Biochemist: One phenylalanine on a target helix has several binder side chains gathered around it. The target is a Clostridia general stress protein with an FMN-binding split barrel domain, and the binder is a 66-residue minibinder.

Target: MERKASEIQKQRIKEIESAADRLVGKCKIMFVSSVNENGYPRTCCVSKLKDAGFRDLVFVTSKRSEKQGKAKHFEANSKASICFQDGGDSLTLVGEVNFITDRAEMQNLWNENDKTFFPKGIDDSKIRFVHFHTLEATFWINHKFRTVKYK

Starting binder: QKHEKKRISSFDEFMSALSEEQKIRFRSIFGDELDENFDFRKWNKDDDEEDEDEDEDGGVYSYFPV

Backbone model:
């Protein structure tokens, strides 16, 4: 049965979204940008937690410095962007972050391999769990270009 | 009269003790906080743990358990 034109467009969006999830899965690191106290973007290399899709990403960071670092920036300004790249493919995300403070959620997200850096686990006073929610995605995957906004 | 090579070597020795996965995680978690004042012996301490670390023997690796 042939699909209507609007169903064809919805299917094409689903296909590029699936390709974006695969790109995210290939990348060991992502480039996360925060807004510093002077209003400039600052980009750093961040490894994501596994099994993340591009719509919602979680990572761990630290707030040990009183003067710099993405945790300090996100406390003052939740606006963020994330970029993934592999070969000729890229995915640029615009969105916002929030800190995860629910203990059951933090325990669920906790990776034992991080105990090297946080011997007290989720009870460390400077560990921060950060959730990024995508509001806009720009896809450049397999020579296809598209920008999609999300609510 | 004093040499500063040991400071660079200490950071290199700390990093060389990490696996490749640990290096990626270290950069991810702490990389944007590093500066000239970064103290490897104290970076893993909570503010209320200073007395607990006084009795530990060992060098840099005693603050970064494997």

Structural biologist: That is target F117, contacted by binder L18, R25, F26, F30 and W43. All structures and binding changes here come from a model's predictions of each mutant's interface, and none is measured.

Biochemist: Binder I29, in helix 2, rests against target V60, T61, S62 and F118. Does I29K strengthen the binder's hold?

Structural biologist: No, predicted binding gets weaker. The model cannot place this mutant reliably, probably because lysine brings a charge into a largely nonpolar pocket.

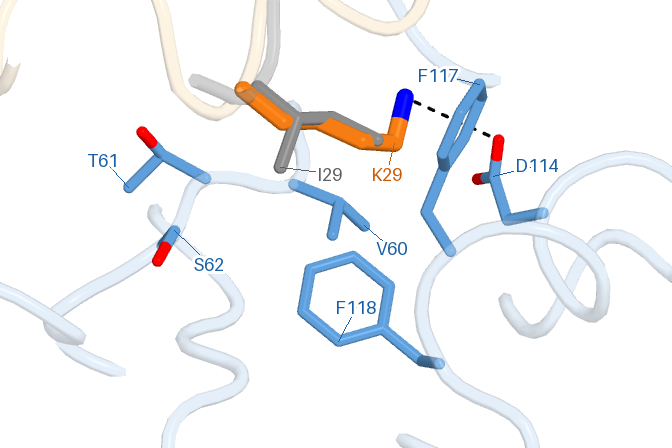
I29K near target V60, S62 and F118, with the old side chain gray, the new one orange and target residues blue. Here and below, any dashes link polar atoms that lie close in one sampled model; the description keeps to bonds found in a majority of the models.

Biochemist: Binder W43 lies in a loop against target R64 and F117. Does W43I attach better?

Structural biologist: No, it is modelled to attach about as before, so the parent stays. Isoleucine still meets F117, and its backbone hydrogen-bonds to R64, which may make up for the missing ring.

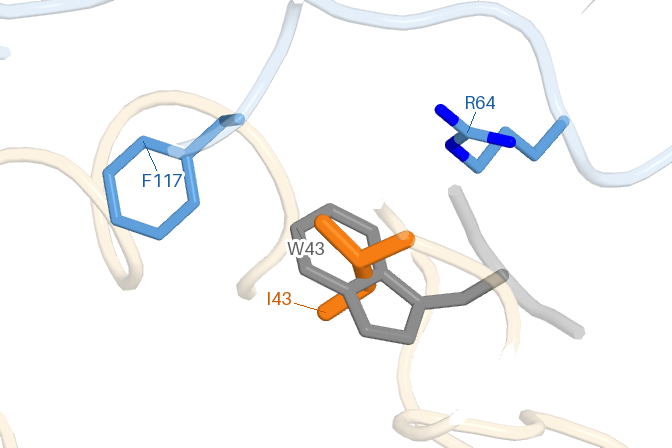
W43I beside target R64 and F117.

Biochemist: Binder F64, in strand 2, grazes target T116, while loop residue V66 has no lasting contact. Would F64W with V66M bind less well than the parent?

Structural biologist: No, about as well, by prediction. Neither new side chain settles on the target, so the added bulk seems to go unused.

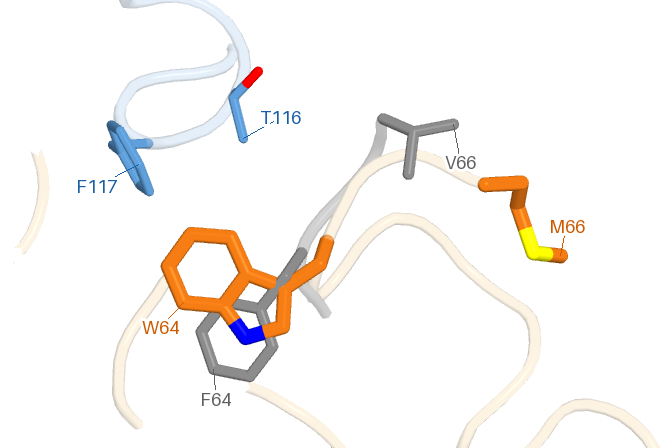
F64W and V66M with target T116 and F117.

Biochemist: After F64V alone, which shrinks that ring near target T116 to a small branched group, how well does it bind?

Structural biologist: Probably about as well as before, the model says. Valine has no stable contact, and there was apparently little to lose here.

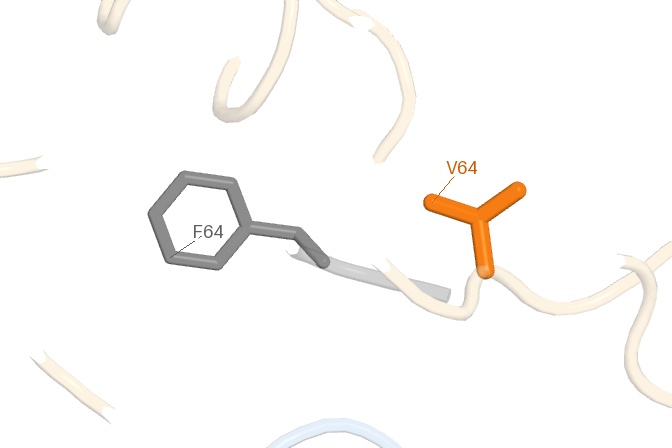
F64V, with the old binder overlaid on the new pose and no target residue near enough to draw.

Biochemist: Binder R25, in helix 2, forms a salt bridge with target D114, hydrogen-bonds to S47 and leans on F117. Is R25L with I29R, in the pocket by target V60 and F118, worth synthesizing for tighter binding?

Structural biologist: No, it is predicted to bind worse, and no reliable pose emerges. Losing the salt bridge and burying a charge could both hurt, but this pair cannot separate them.

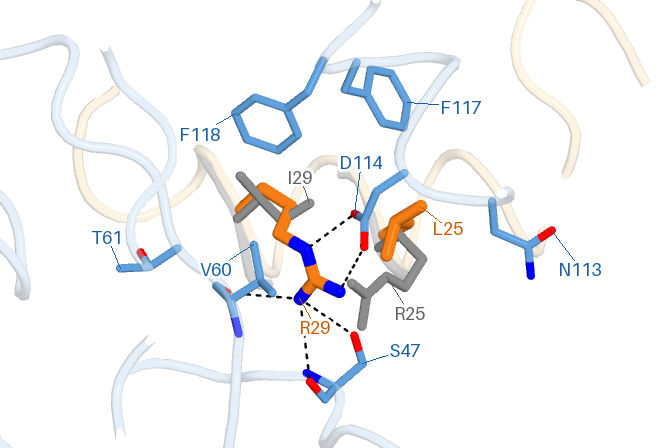
R25L and I29R among target S47, V60, D114, F117 and F118.

Biochemist: Binder loop residue E49 makes a salt bridge with target K120. What would you expect from E49F?

Structural biologist: Expect roughly unchanged binding. Phenylalanine finds no lasting partner, so the bridge was probably worth little, as is common for charge pairs exposed to water.

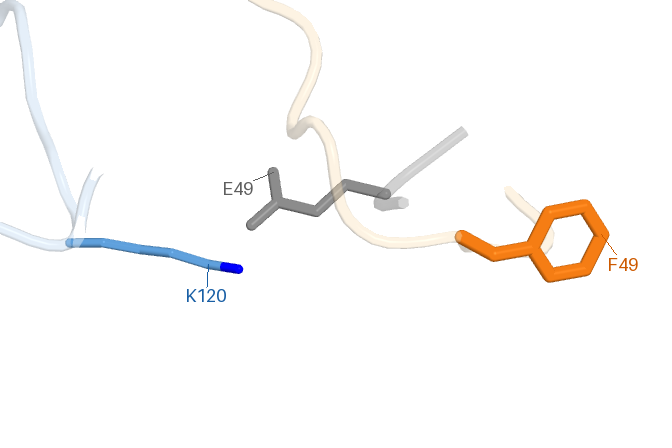
E49F with target K120.

Biochemist: Its loop neighbour D48 has no regular contact with the target. Does D48E strengthen the hold?

Structural biologist: No, computed binding stays roughly where it was. Glutamate keeps the charge and still engages nothing. Binder R25 and S28 each lose a hydrogen bond to target S47, at no evident cost.

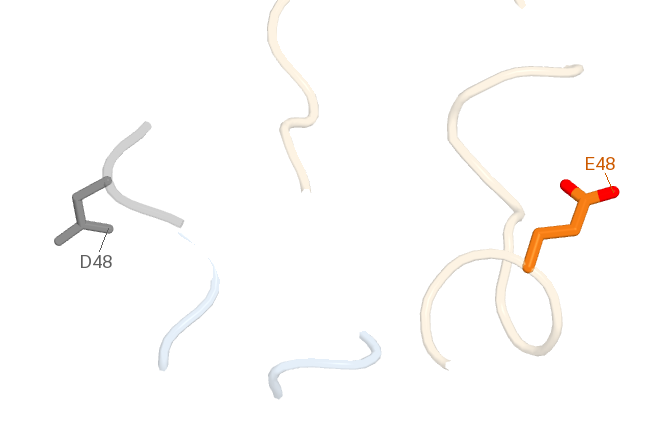
D48E, with the old binder overlaid on the new pose and no target residue within drawing range.

Biochemist: Binder N44, also in the loop, sits against target P119. Does N44G attach better?

Structural biologist: No, about as before in the prediction. Glycine only brushes P119, suggesting that the asparagine side chain adds little in this parent.

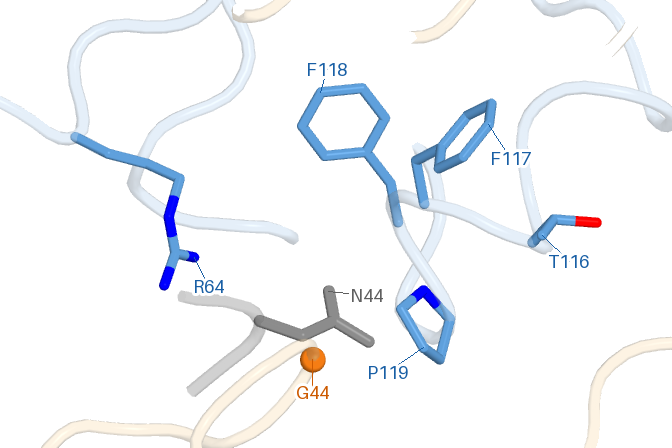
N44G near target R64, F117 and P119.

Biochemist: Back at binder W43, against target R64 and F117, would W43V bind less well than the parent?

Structural biologist: No, it is expected to bind about as well. Like isoleucine, valine touches F117 and bonds to R64 through its backbone, so a large ring seems unnecessary.

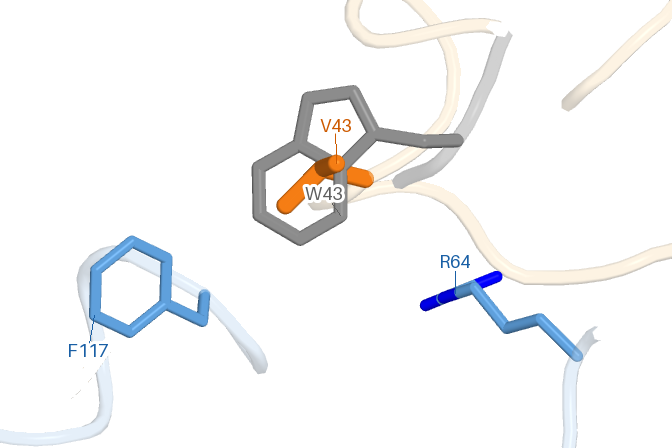
W43V beside target R64 and F117.

Biochemist: Binder H3, in strand 1, has no stable target contact, and E49 pairs with target K120. After H3W with E49S, how well does it bind?

Structural biologist: Far better than before, by prediction, and this becomes the parent. W3 lies against target E112, N113 and K115, while S49 hardly reaches K120. Binder F14 now meets target T116 and F117, and binder Y63 meets K115, although W43 leaves F117. The broad tryptophan ring plausibly extends the interface along this target helix, but this mutant alone cannot divide the credit.

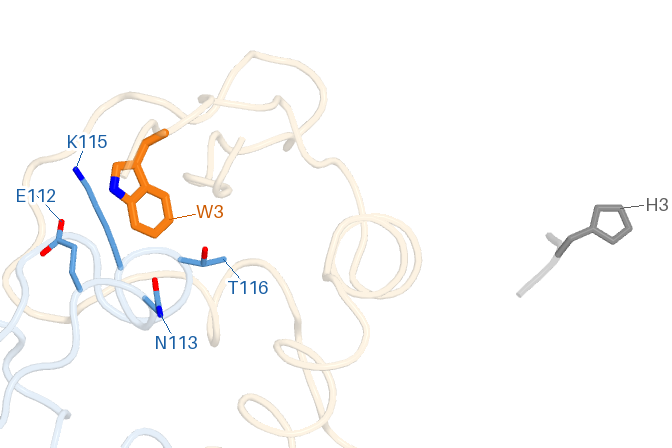
H3W by target E112, N113, K115 and T116, with the old binder overlaid on the new pose.

Biochemist: Binder loop residue D47 skims target S125 and K126. Is D47H worth synthesizing?

Structural biologist: Probably not, as predicted binding looks unchanged. Histidine rests on target R64 and hydrogen-bonds to it, but binder W43 loses its backbone bond to that arginine. It may be an even trade.

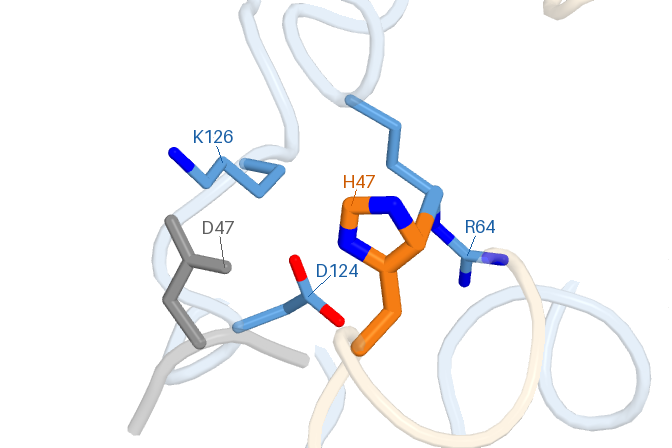
D47H with target R64, D124 and K126, the old binder overlaid on the new pose.

Biochemist: Binder F30, in helix 2, nestles among target S62, R64, F117 and F118. What would you expect from F30L?

Structural biologist: Expect much weaker binding. Leucine only grazes S62 and F117, and binder E33 loses its hydrogen bond to the R64 backbone. Being nonpolar seems insufficient here: the pocket probably needs the reach and flat face of the ring.

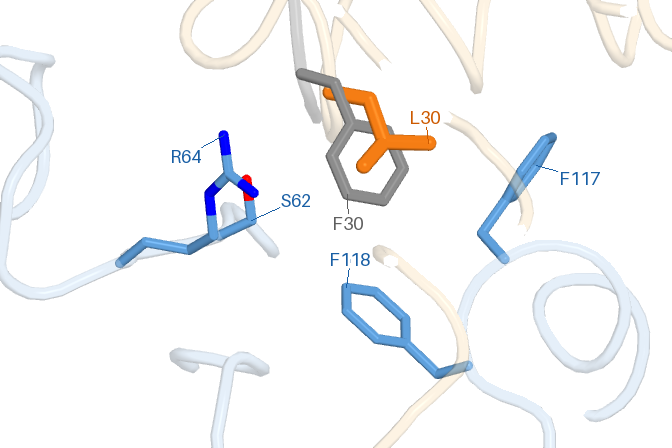
F30L among target S62, R64, F117 and F118.

Biochemist: Take F30H in that same pocket, together with W3H, which replaces the ring lying on target E112, N113 and K115. Does that strengthen the hold?

Structural biologist: No, predicted binding gets far weaker, with no dependable placement of the binder. Histidine is smaller and more polar than either residue it replaces, so both patches may suffer, in unknown proportions.

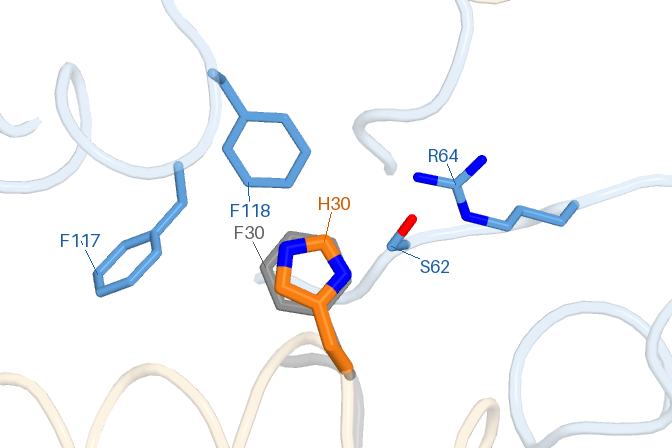
F30H with target S62, R64, F117 and F118.

Biochemist: The binder's own S62, in strand 2, makes no consistent target contact. Does S62F attach better?

Structural biologist: Yes, it is modelled to attach better, and it becomes the parent. The new ring only brushes target T116, so the contacts do not really explain the gain.

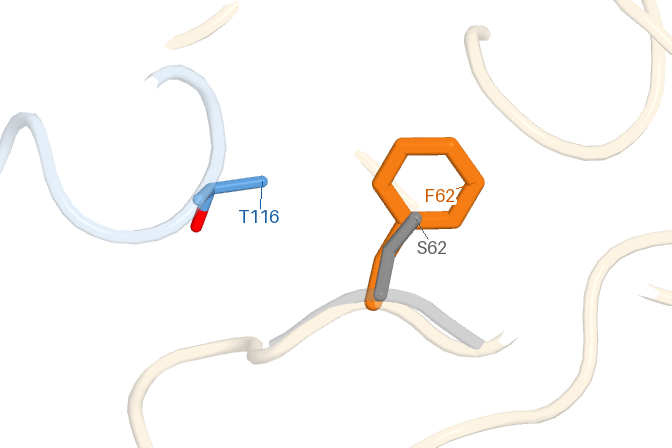
Binder S62F near target T116.

Biochemist: Would W3T, changing only the binder tryptophan on target E112, N113 and K115, bind less well than this parent?

Structural biologist: Yes, far less well in the prediction. Threonine holds no contact, binder F14 loses target T116, and binder Y63 loses K115. This isolates position 3 and suggests that tryptophan both covers the helix and steadies neighbouring contacts.

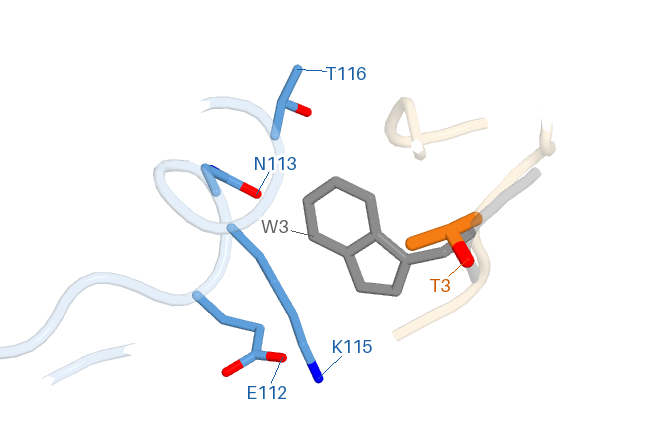
W3T by target E112, N113, K115 and T116.

Biochemist: Binder R25 now lies against target D114 and F117, with its salt bridge to D114. After R25F, how well does it bind?

Structural biologist: Much less well, the model predicts. Phenylalanine touches target V60, D114, F117 and F118, but the salt bridge is gone, and binder D32 and E33 lose some contacts. Extra packing probably cannot repay leaving a carboxylate beside a nonpolar ring without its partner.

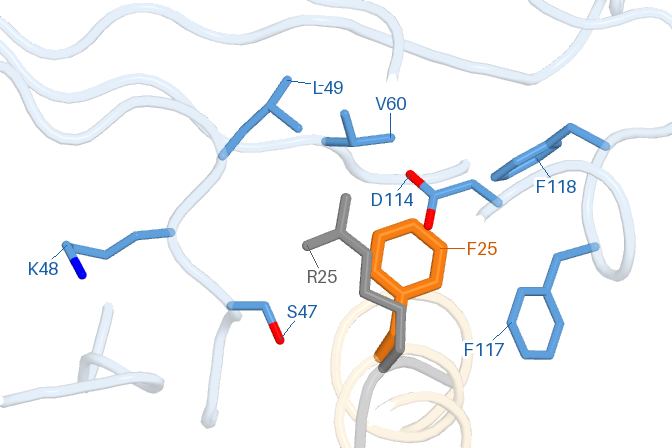
R25F among target V60, D114, F117 and F118.

Biochemist: In the current parent, binder W43 touches only target R64. Is W43I worth synthesizing in this background?

Structural biologist: Yes, likely worth it: predicted binding improves, and it becomes the parent. Isoleucine restores contact with target F117 and a backbone hydrogen bond to R64, while binder Q22 bonds to the backbone of target N113. The same mutation was neutral earlier, perhaps because tryptophan then still reached F117.

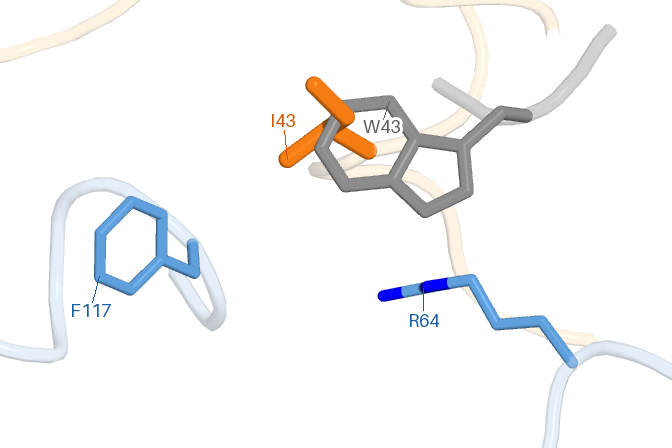
W43I with target R64 and F117, the old binder overlaid on the new pose.

Biochemist: In the binder's loops, S10 has no lasting contact and N44 rests on target P119. What would you expect from S10T with N44L?

Structural biologist: Expect weaker binding. T10 engages nothing and L44 still meets P119, but binder F30 loses target F118, and binder E33 loses its bond to the R64 backbone while gaining a salt bridge to that residue. Helix 2 may shift, though neither mutation can be blamed alone.

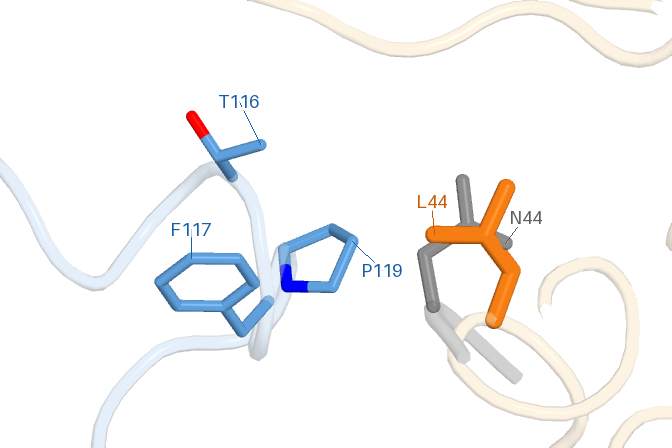
N44L near target T116, F117 and P119.

Biochemist: Which design comes out best overall?

Structural biologist: The one carrying H3W, W43I, E49S and S62F. It is predicted to bind far better than the start, with a confidently modelled interface.

Final binder: QKWEKKRISSFDEFMSALSEEQKIRFRSIFGDELDENFDFRKINKDDDSEDEDEDEDGGVYFYFPV

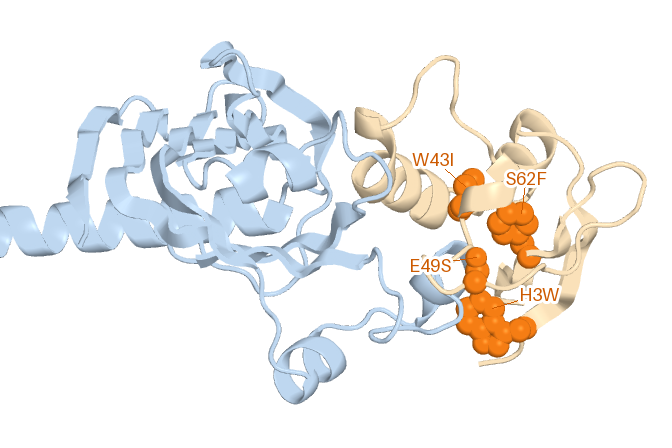
The final complex, with the target pale blue, the binder pale orange and side chains that differ from the start as orange spheres.

Biochemist: So what does this target want from a binder?

Structural biologist: The predictions favor a nonpolar core around target F117 and F118, with binder I29 filling the pocket by V60 and a full phenyl ring at position 30. Binder F14, L18 and F26 also surround F117. Polar partners border that core, notably binder R25 pairing with target D114. Binder D32 pairs with target K70, and E33 bonds to the backbone of target R64 and S65, though no mutant probes those two binder positions.

They also favor tryptophan at binder position 3, against target E112 and K115, and phenylalanine at 62, for unclear reasons. With those in place, isoleucine suits position 43 better than tryptophan. Binder positions 47 to 49, 64 and 66 look tolerant of the substitutions tried. The changes to avoid, by prediction, are a positive charge at 29, smaller side chains at 3 or 30, and a nonpolar replacement for R25.